The target was tRNA_anti-like, from Desulfovibrionaceae.

Target sequence: MPNIVKAEEFHLVDPMGRLRSKIYISNEGKVIADVYDSTGQLNNRVDLQKKIQSGPTAHQNVAPHKKETLGAWHARIANEVKLTQSKLHVGSYKLYIDFVENNTMASGKYQNEVIEVSGEIVDVSTKGFGDLHVGLKGISNFTAEVICHFTEDQIPVVSNLKPGVKVRIKGKCTEYVNKRVKIWGCQLL

Starting minibinder: MRYRLVARLSDGYILEASGSSKRSLENSFEQLKKALKNYPGNYMFDALYQQIKNIKVEIEEER

Computed backbone of the complex, before any changes:
């Protein structure tokens, strides 16, 4: 039997154990990344040796709220969202890029506003205490960059959502932190 | 004998590979870092590179 040394294949695995990327050397000697959506389907195939433009710099600038629990604050925000007409509608890609390219301008446009965001679901999570969220695609193919938080009473609604589905979500954009846009008090439209 | 390379990333993500040689896994990991470094401007791959450029990987025998 011939002793053939093959190039190893790297697997990027999310916290739910789902395969999100395979990175390997193709038969042509290229370094290839296969990128999977949260349903396990191949979403993109990228040649990592291909030239691309420079990326923008992320900024963190969010203070915690002061006197109430996160749950009480979130319930108050969800009620505000219910009672407020959305200011604008934006795609999750555009929303994320706006913050990355110019945080100051994006904060003036979006922060503390009730908005509608449309995008493809990358991930649905009930992980973490009291942290029910739907992650929408920004520019990353393996992490969600627009995080839409729902109050726990909406578990039935969120439980019916699947990665790969396109949705429209109403919520209050509150912060850009750790390369994530956070939207709270969310309602599926 | 099989070996497993594991890199534990932020947000609970794991980068892993298996192979028959520790040296081959180490070389492949360095090749991955080079490829990511030379592919700037995509936030998925930029984020991955930033997390693994100085990471200490664990390589263990698979049991």
């Amino acid at each position: 039997m011939p002793n053939i040394v093959k190039a190893e294949e790297f697997h990027l695995v999310d916290p739910m154990g789902r395969l999100r990327s395979k990175i390997y050397i193709s038969n042509e000697g290229k370094v290839i990344a296969d990128v999977y959506d949260s349903t396990g389907q191949l979403n993109n195939r990228v040649d990592l040796q291909k030239k691309i433009q420079s990326g923008p710099t992320a900024h963190q600038n969010v203070a915690p709220h002061k006197k109430e629990t996160l749950g009480a604050w979130h319930a108050r925000i969800a009620n505000e969202v219910k009672l407020t007409q959305s200011k604008l509608h934006v795609g999750s890609y555009k929303l994320y890029i706006d913050f990355v390219e110019n945080n100051t301008m994006a904060s003036g446009k979006y922060q503390n506003e009730v908005i509608e965001v449309s995008g493809e679901i990358v991930d649905v999570s009930t992980k973490g205490f009291g942290d029910l969220h739907v992650g929408l695609k920004g520019i990353s193919n393996f992490t969600a960059e627009v995080i839409c938080h729902f109050t726990e009473d909406q578990i039935p609604v969120v439980s019916n959502l699947k990665p790969g589905v396109k949705v429209r979500i109403k919520g209050k954009c509150t912060e850009y932190v750790n390369k994530r846009v956070k939207i709270w008090g969310c309602q599926l439209l | 004998m099989r070996y497993r390379l594991v890199a534990r990333l932020s947000d609970g993500y794991i980068l892993e590979a298996s192979g028959s040689s520790k040296r081959s896994l180490e070389n492949s990991f360095e090749q991955l870092k080079k490829a990511l470094k030379n592919y700037p401007g995509n936030y998925m791959f930029d984020a991955l590179y930033q997390q693994i450029k100085n990471i200490k990987v664990e390589i263990e025998e698979e049991r």

All structures here were modeled, so read every effect on binding as a prediction rather than a measurement.

The first step, D11N with M44I, weakened predicted binding. Binder loop residue D11 had only grazed the target's P15, whereas asparagine rested against target F129. In the binder's second helix, residue 44 left target V35 for F129, G130 and D131. These new contacts did not explain the decline, and the starting design remained the current lead.

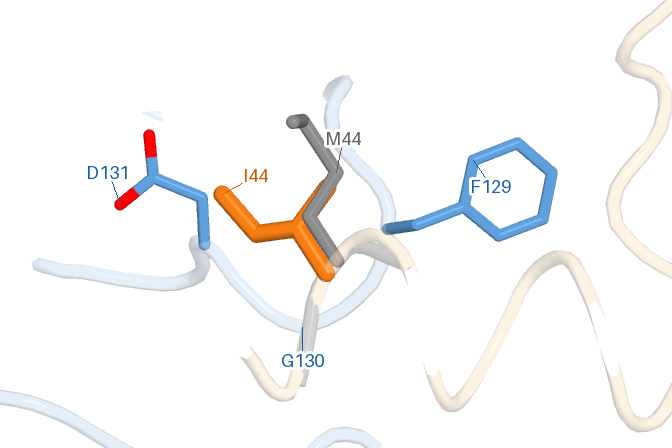
M44I beside target F129, G130 and D131, with the old side chain gray, the new one orange and target residues blue. Only one of the repeated predictions is pictured each time, with dashes for its possible hydrogen bonds; the text counts only contacts that most of the models share.

As a result of Y13K, L36I and F45R, predicted affinity decreased. Y13, on the binder's second strand, had lain against target L12, D14 and P15, but lysine touched only V13. In the second helix, binder F45 had covered target A33, V46 and L48. Arginine kept only L48, adding a hydrogen bond to its backbone, and binder I36 also leaned on that leucine. The binder shifted, and putting charges in place of rings on largely nonpolar surfaces was the likely cost.

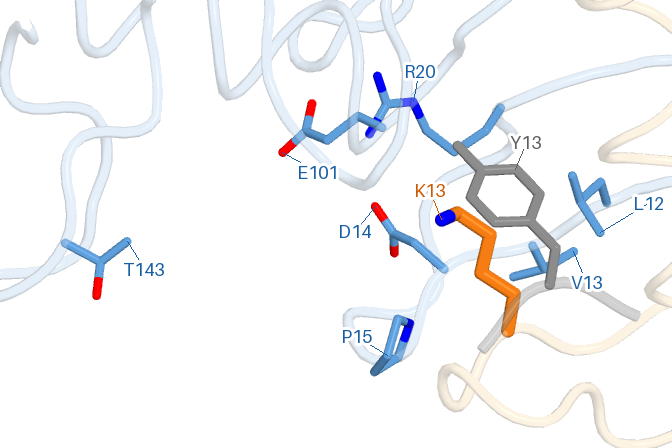
Y13K with target L12, V13, D14, P15 and R20.

After S21G, S28N and P40A, the computed affinity was about the same. In the binder's first helix, asparagine at 28 preserved serine's hydrogen bond to target E8 and its contact with F10, suggesting that either small polar residue could serve. Loop positions 21 and 40 hardly met the target before or after. The pose moved, but the current lead stayed.

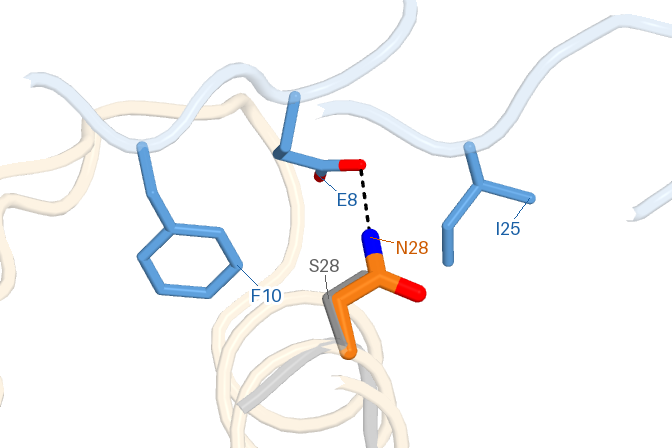
S28N with target E8, F10 and I25.

With I14L, L25W and D46E in place, the target was predicted to be engaged far worse than by the current lead. Binder residue 14 kept its backbone hydrogen bond to target V13, and 46 still had no lasting contact. In the first helix, L25 had just brushed target E8, while tryptophan reached F10. The binder moved, its L5 and L15 lost target F10, and L15 also lost L12. The bulky ring may have crowded that patch.

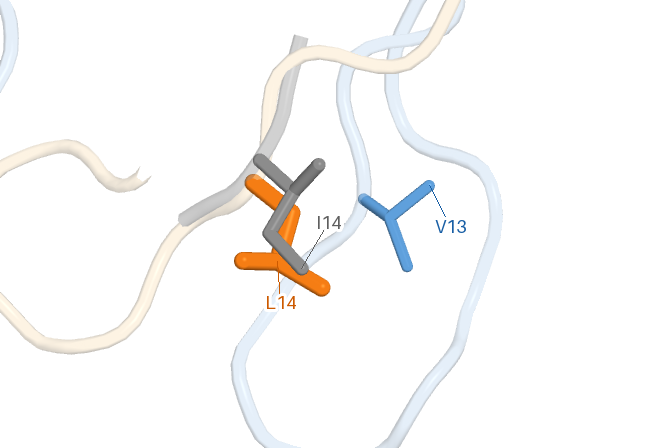
I14L next to target V13.

Y13W, S18R and P40M improved predicted binding. Tryptophan retained tyrosine's contacts with target L12, D14 and P15, extended to V13, R20, G128 and F129, and hydrogen-bonded to the backbone of K127. Its broad ring system plausibly bridged the target's strand and the loop around F129. Binder M40 reached target K67, while R18 only skimmed E8 and E9. Tryptophan looked the likeliest contributor, though it was not tested alone. All three edits entered the current lead.

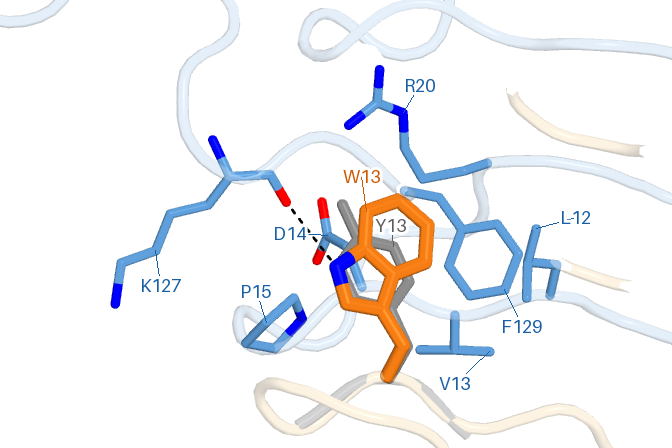
Y13W among target L12, V13, D14, P15, R20, K127 and F129.

As a result of L25K, Y43F and L48I, predicted affinity fell sharply. In the current lead, binder L25 touched target E8, binder Y43 met L70, G130, D131 and W184, and binder L48 sat against F129. The edits added a charge, removed a hydroxyl and moved a side-chain branch. The variant could not be placed reliably on the target, so no contacts showed which change mattered.

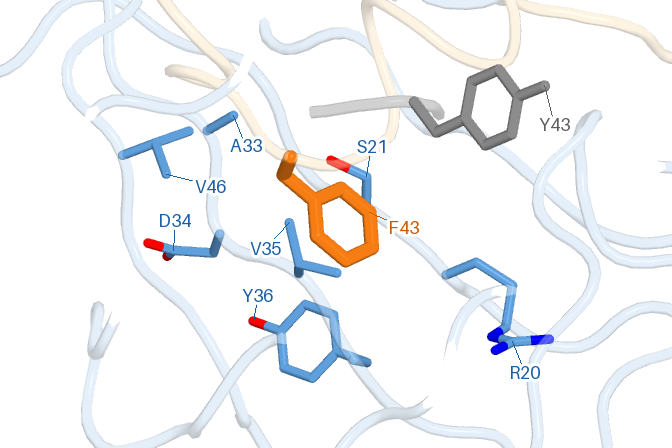
Y43F, overlaid on the earlier design's pose, with target R20, S21, A33, V35 and V46.

After D11N and A35V, the predicted affinity was higher. Valine in the binder's first helix kept alanine's contact with target V31 and added L48, a natural match for a slightly larger nonpolar side chain. Binder N11 settled against target I155. Since D11N had also appeared in the first step's setback, its effect may have depended on its surroundings, or the other edits may have decided both results. Both edits were carried into the current lead.

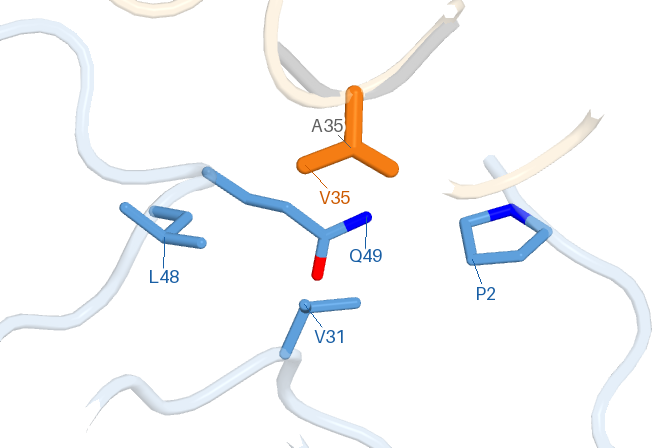
A35V with target P2, V31, L48 and Q49.

With S24R and L25H in place, predicted engagement was far poorer than for the current lead. Both positions in the binder's first helix had faced target E8, serine through a hydrogen bond and leucine through packing. Arginine might seem a good partner for glutamate, but no dependable binding position emerged. Once again, a steep drop had accompanied the loss of L25.

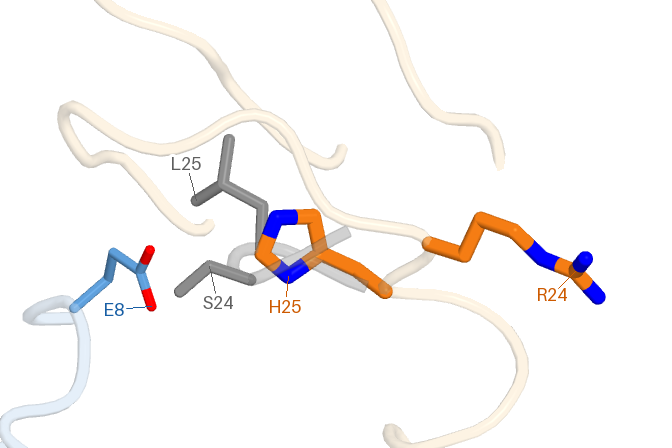
S24R and L25H, overlaid on the earlier design's pose, near target E8.

F29Y and A47V had little effect on predicted binding. Tyrosine at binder position 29 met target F10 as phenylalanine had, apparently with room for its hydroxyl. In the second helix, valine at 47 kept target E152 and added F129 and G130. The extra contact brought no clear benefit, and neither edit was kept.

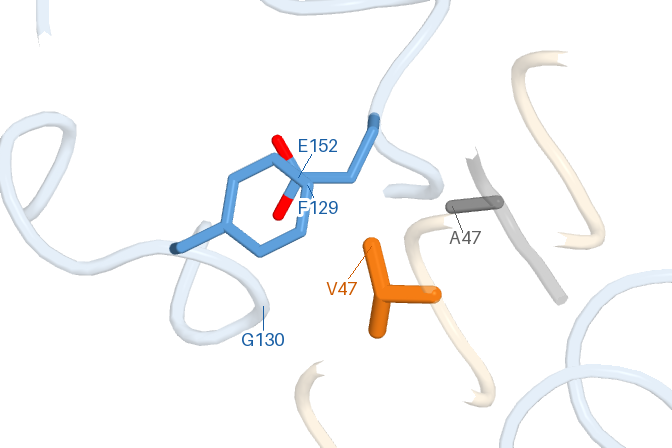
A47V with target F129, G130 and E152.

As a result of Y39G and A47E, computed affinity roughly held. Glycine in the binder's loop gave up tyrosine's contacts with target V46 and L48, but neighboring M40 moved from target K67 and T69 onto L48. Binder E47 traded target E152 for F129 and a hydrogen bond to the G71 backbone. Either Y39 was dispensable or these rearrangements made up for it. The current lead was unchanged.

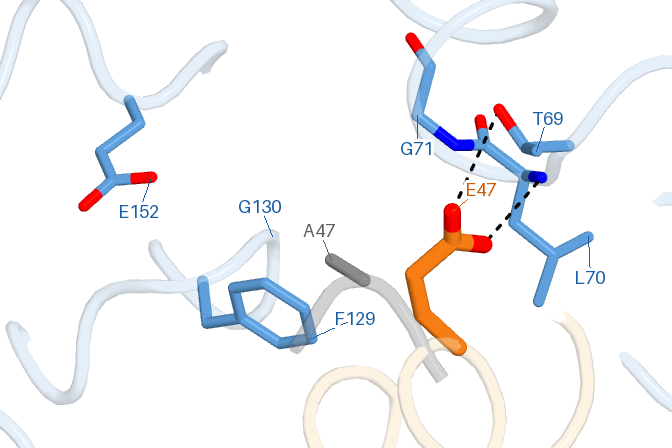
A47E with target T69, L70, G71, F129, G130 and E152.

After L9G and N11T, the predicted affinity was much lower. L9, on the binder's first strand, had pressed against target F129, which glycine could not reach. Binder L48 and Q51 lost F129 too, and threonine at 11 left target I155. Removing the leucine probably undid a cluster around the target's ring, and glycine may also have loosened the strand.

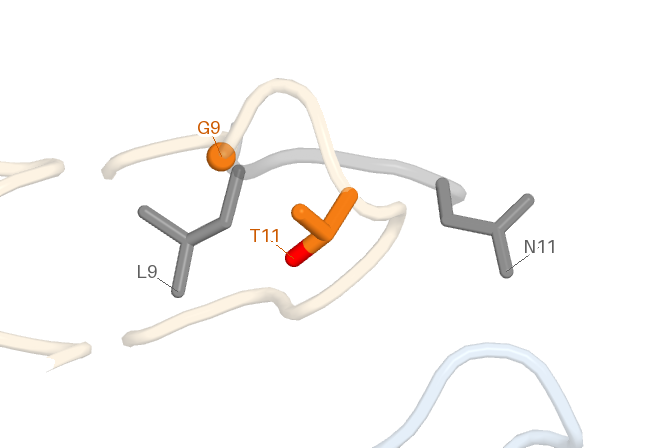
L9G and N11T, with no target residue close enough to be drawn.

With E16T, A17S and S24D in place, the target was engaged about as well as by the current lead, according to the prediction. On the binder's second strand, residue 16 kept its backbone bond to target H11, and S17 stayed on F10 while bonding to the E9 backbone. Binder positions 24 and 28 both lost their hydrogen bonds to target E8, and L25 lost touch with it. Those contacts therefore seemed replaceable, but the edits were not adopted.

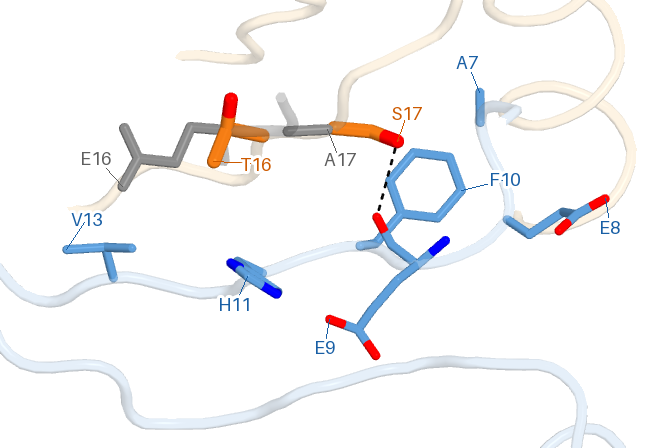
E16T and A17S along target A7 to H11, and V13.

I14R and L25R greatly weakened predicted binding. Binder I14 had paired with target V13 through its backbone, which arginine could in principle also do, and L25 had touched target E8. No trustworthy pose was found. Since the previous step had shed that E8 contact harmlessly, any importance of L25 may have lain in supporting the binder's own fold.

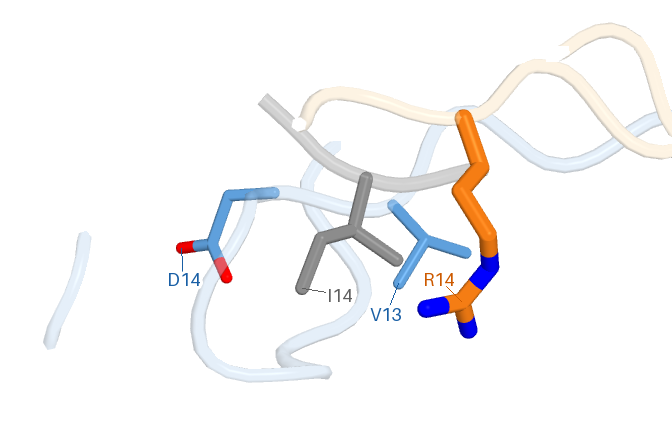
I14R beside target V13 and D14.

As a result of N11E, L15V and S28T, modeled affinity decreased. On the binder's second strand, L15 had spanned target F10 and L12, but the shorter valine reached only F10. Glutamate at binder position 11 lost target I155. Threonine at 28 kept the bond to target E8 and gained I4, so the thinner nonpolar packing at 11 and 15 was the more plausible cause.

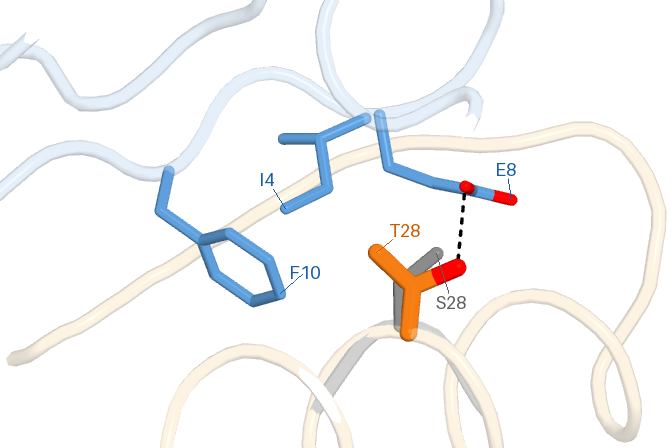
S28T with target I4, E8 and F10.

After E16K, F29I and Y39H, the computed affinity was lower. Binder K16 kept the backbone pairing with target H11, and I29 still touched F10. Binder H39 lost target V46 but hydrogen-bonded to the backbones of L48 and K50. The contacts offered no clear explanation. Losing the ring at 29 was one possibility, since tyrosine had been tolerated there.

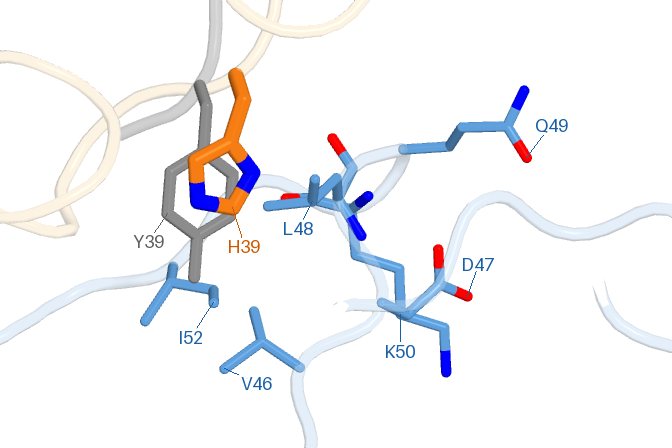
Y39H with target V46, D47, L48, Q49, K50 and I52.

With G41L and L48W in place, the target was predicted to be held far less well than by the current lead. Leucine in the binder's loop picked up target I52. Tryptophan at binder position 48 abandoned target F129 for L12, S21 and I23, and as the pose shifted, binder L9 and W13 lost F129 as well. The large ring probably did not fit where leucine had, though replacing a flexible glycine could also have strained the loop.

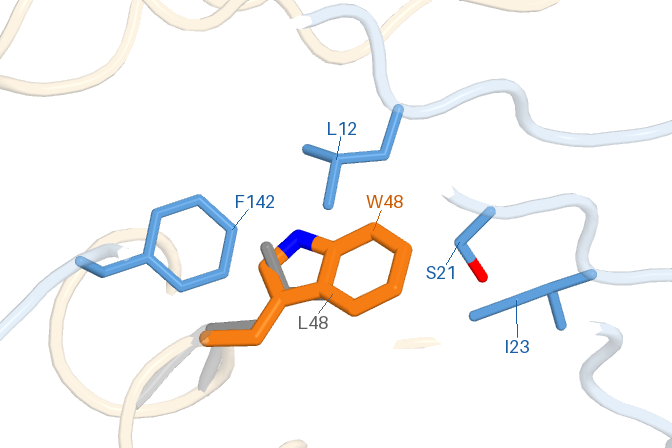
L48W with target L12, S21, I23 and F142.

L25K and V35F sharply weakened predicted binding, leaving no credible pose. Binder V35 had fitted against target V31 and L48, where phenylalanine may have been too big. But lysine in place of binder L25, beside target E8, had already featured in a similar collapse, so this step said little about position 35.

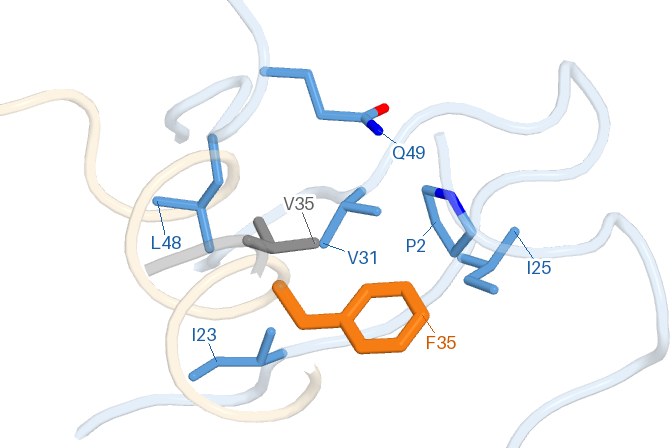
V35F, overlaid on the earlier design's pose, with target I23, I25, V31 and L48.

As a result of S10N, R18Y and L48S, predicted affinity dropped steeply. Binder strand positions 10 and 18 had little contact before or after. Serine at binder position 48 no longer reached target F129, the pose moved, and binder L9 and W13 again came away from that ring. With both larger and smaller replacements accompanying the same loss, leucine appeared to be a close fit.

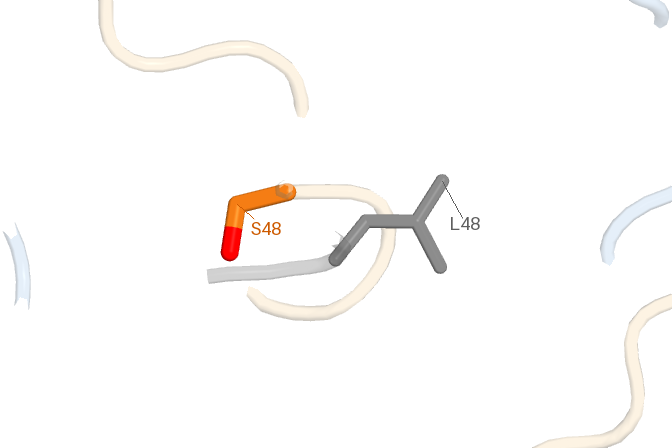
L48S, with no target residue close enough to be drawn.

The best design overall came from the seventh step. It carried D11N, Y13W, S18R, A35V and P40M, had a confidently modeled interface, and was predicted to bind far better than the start.

Final minibinder: MRYRLVARLSNGWILEARGSSKRSLENSFEQLKKVLKNYMGNYMFDALYQQIKNIKVEIEEER

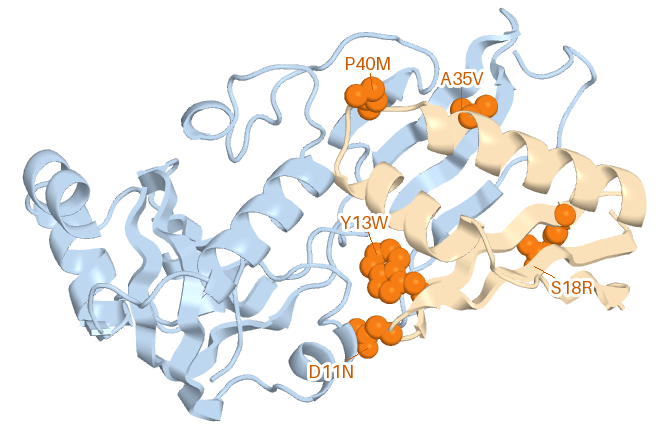
The final complex, with the target pale blue, the binder pale orange and side chains that differ from the start shown as orange spheres.

For this target, the predictions favor a binder strand paired through its backbone, at positions 14 and 16, with target V13 and H11, flanked by well-fitted nonpolar side chains. Around target F129, they favor leucines at binder positions 9 and 48 and tryptophan at 13, supported by M44 and Q51. Target F10 is best covered by binder L15, L32 and an aromatic residue at 29. The patch formed by target I23, V31, A33 and L48 suits valine at binder position 35 and phenylalanine at 45. Binder positions 28 and 47 appear more forgiving, and extra hydrogen bonds alone promise little.

The predictions argue against charges at binder positions 13 and 45, shorter side chains at 9 and 15, and any of the tested replacements for binder L25 or L48, all of which accompanied large losses. Because edits always came in groups, these preferences remain inferences, best supported where a pattern recurred.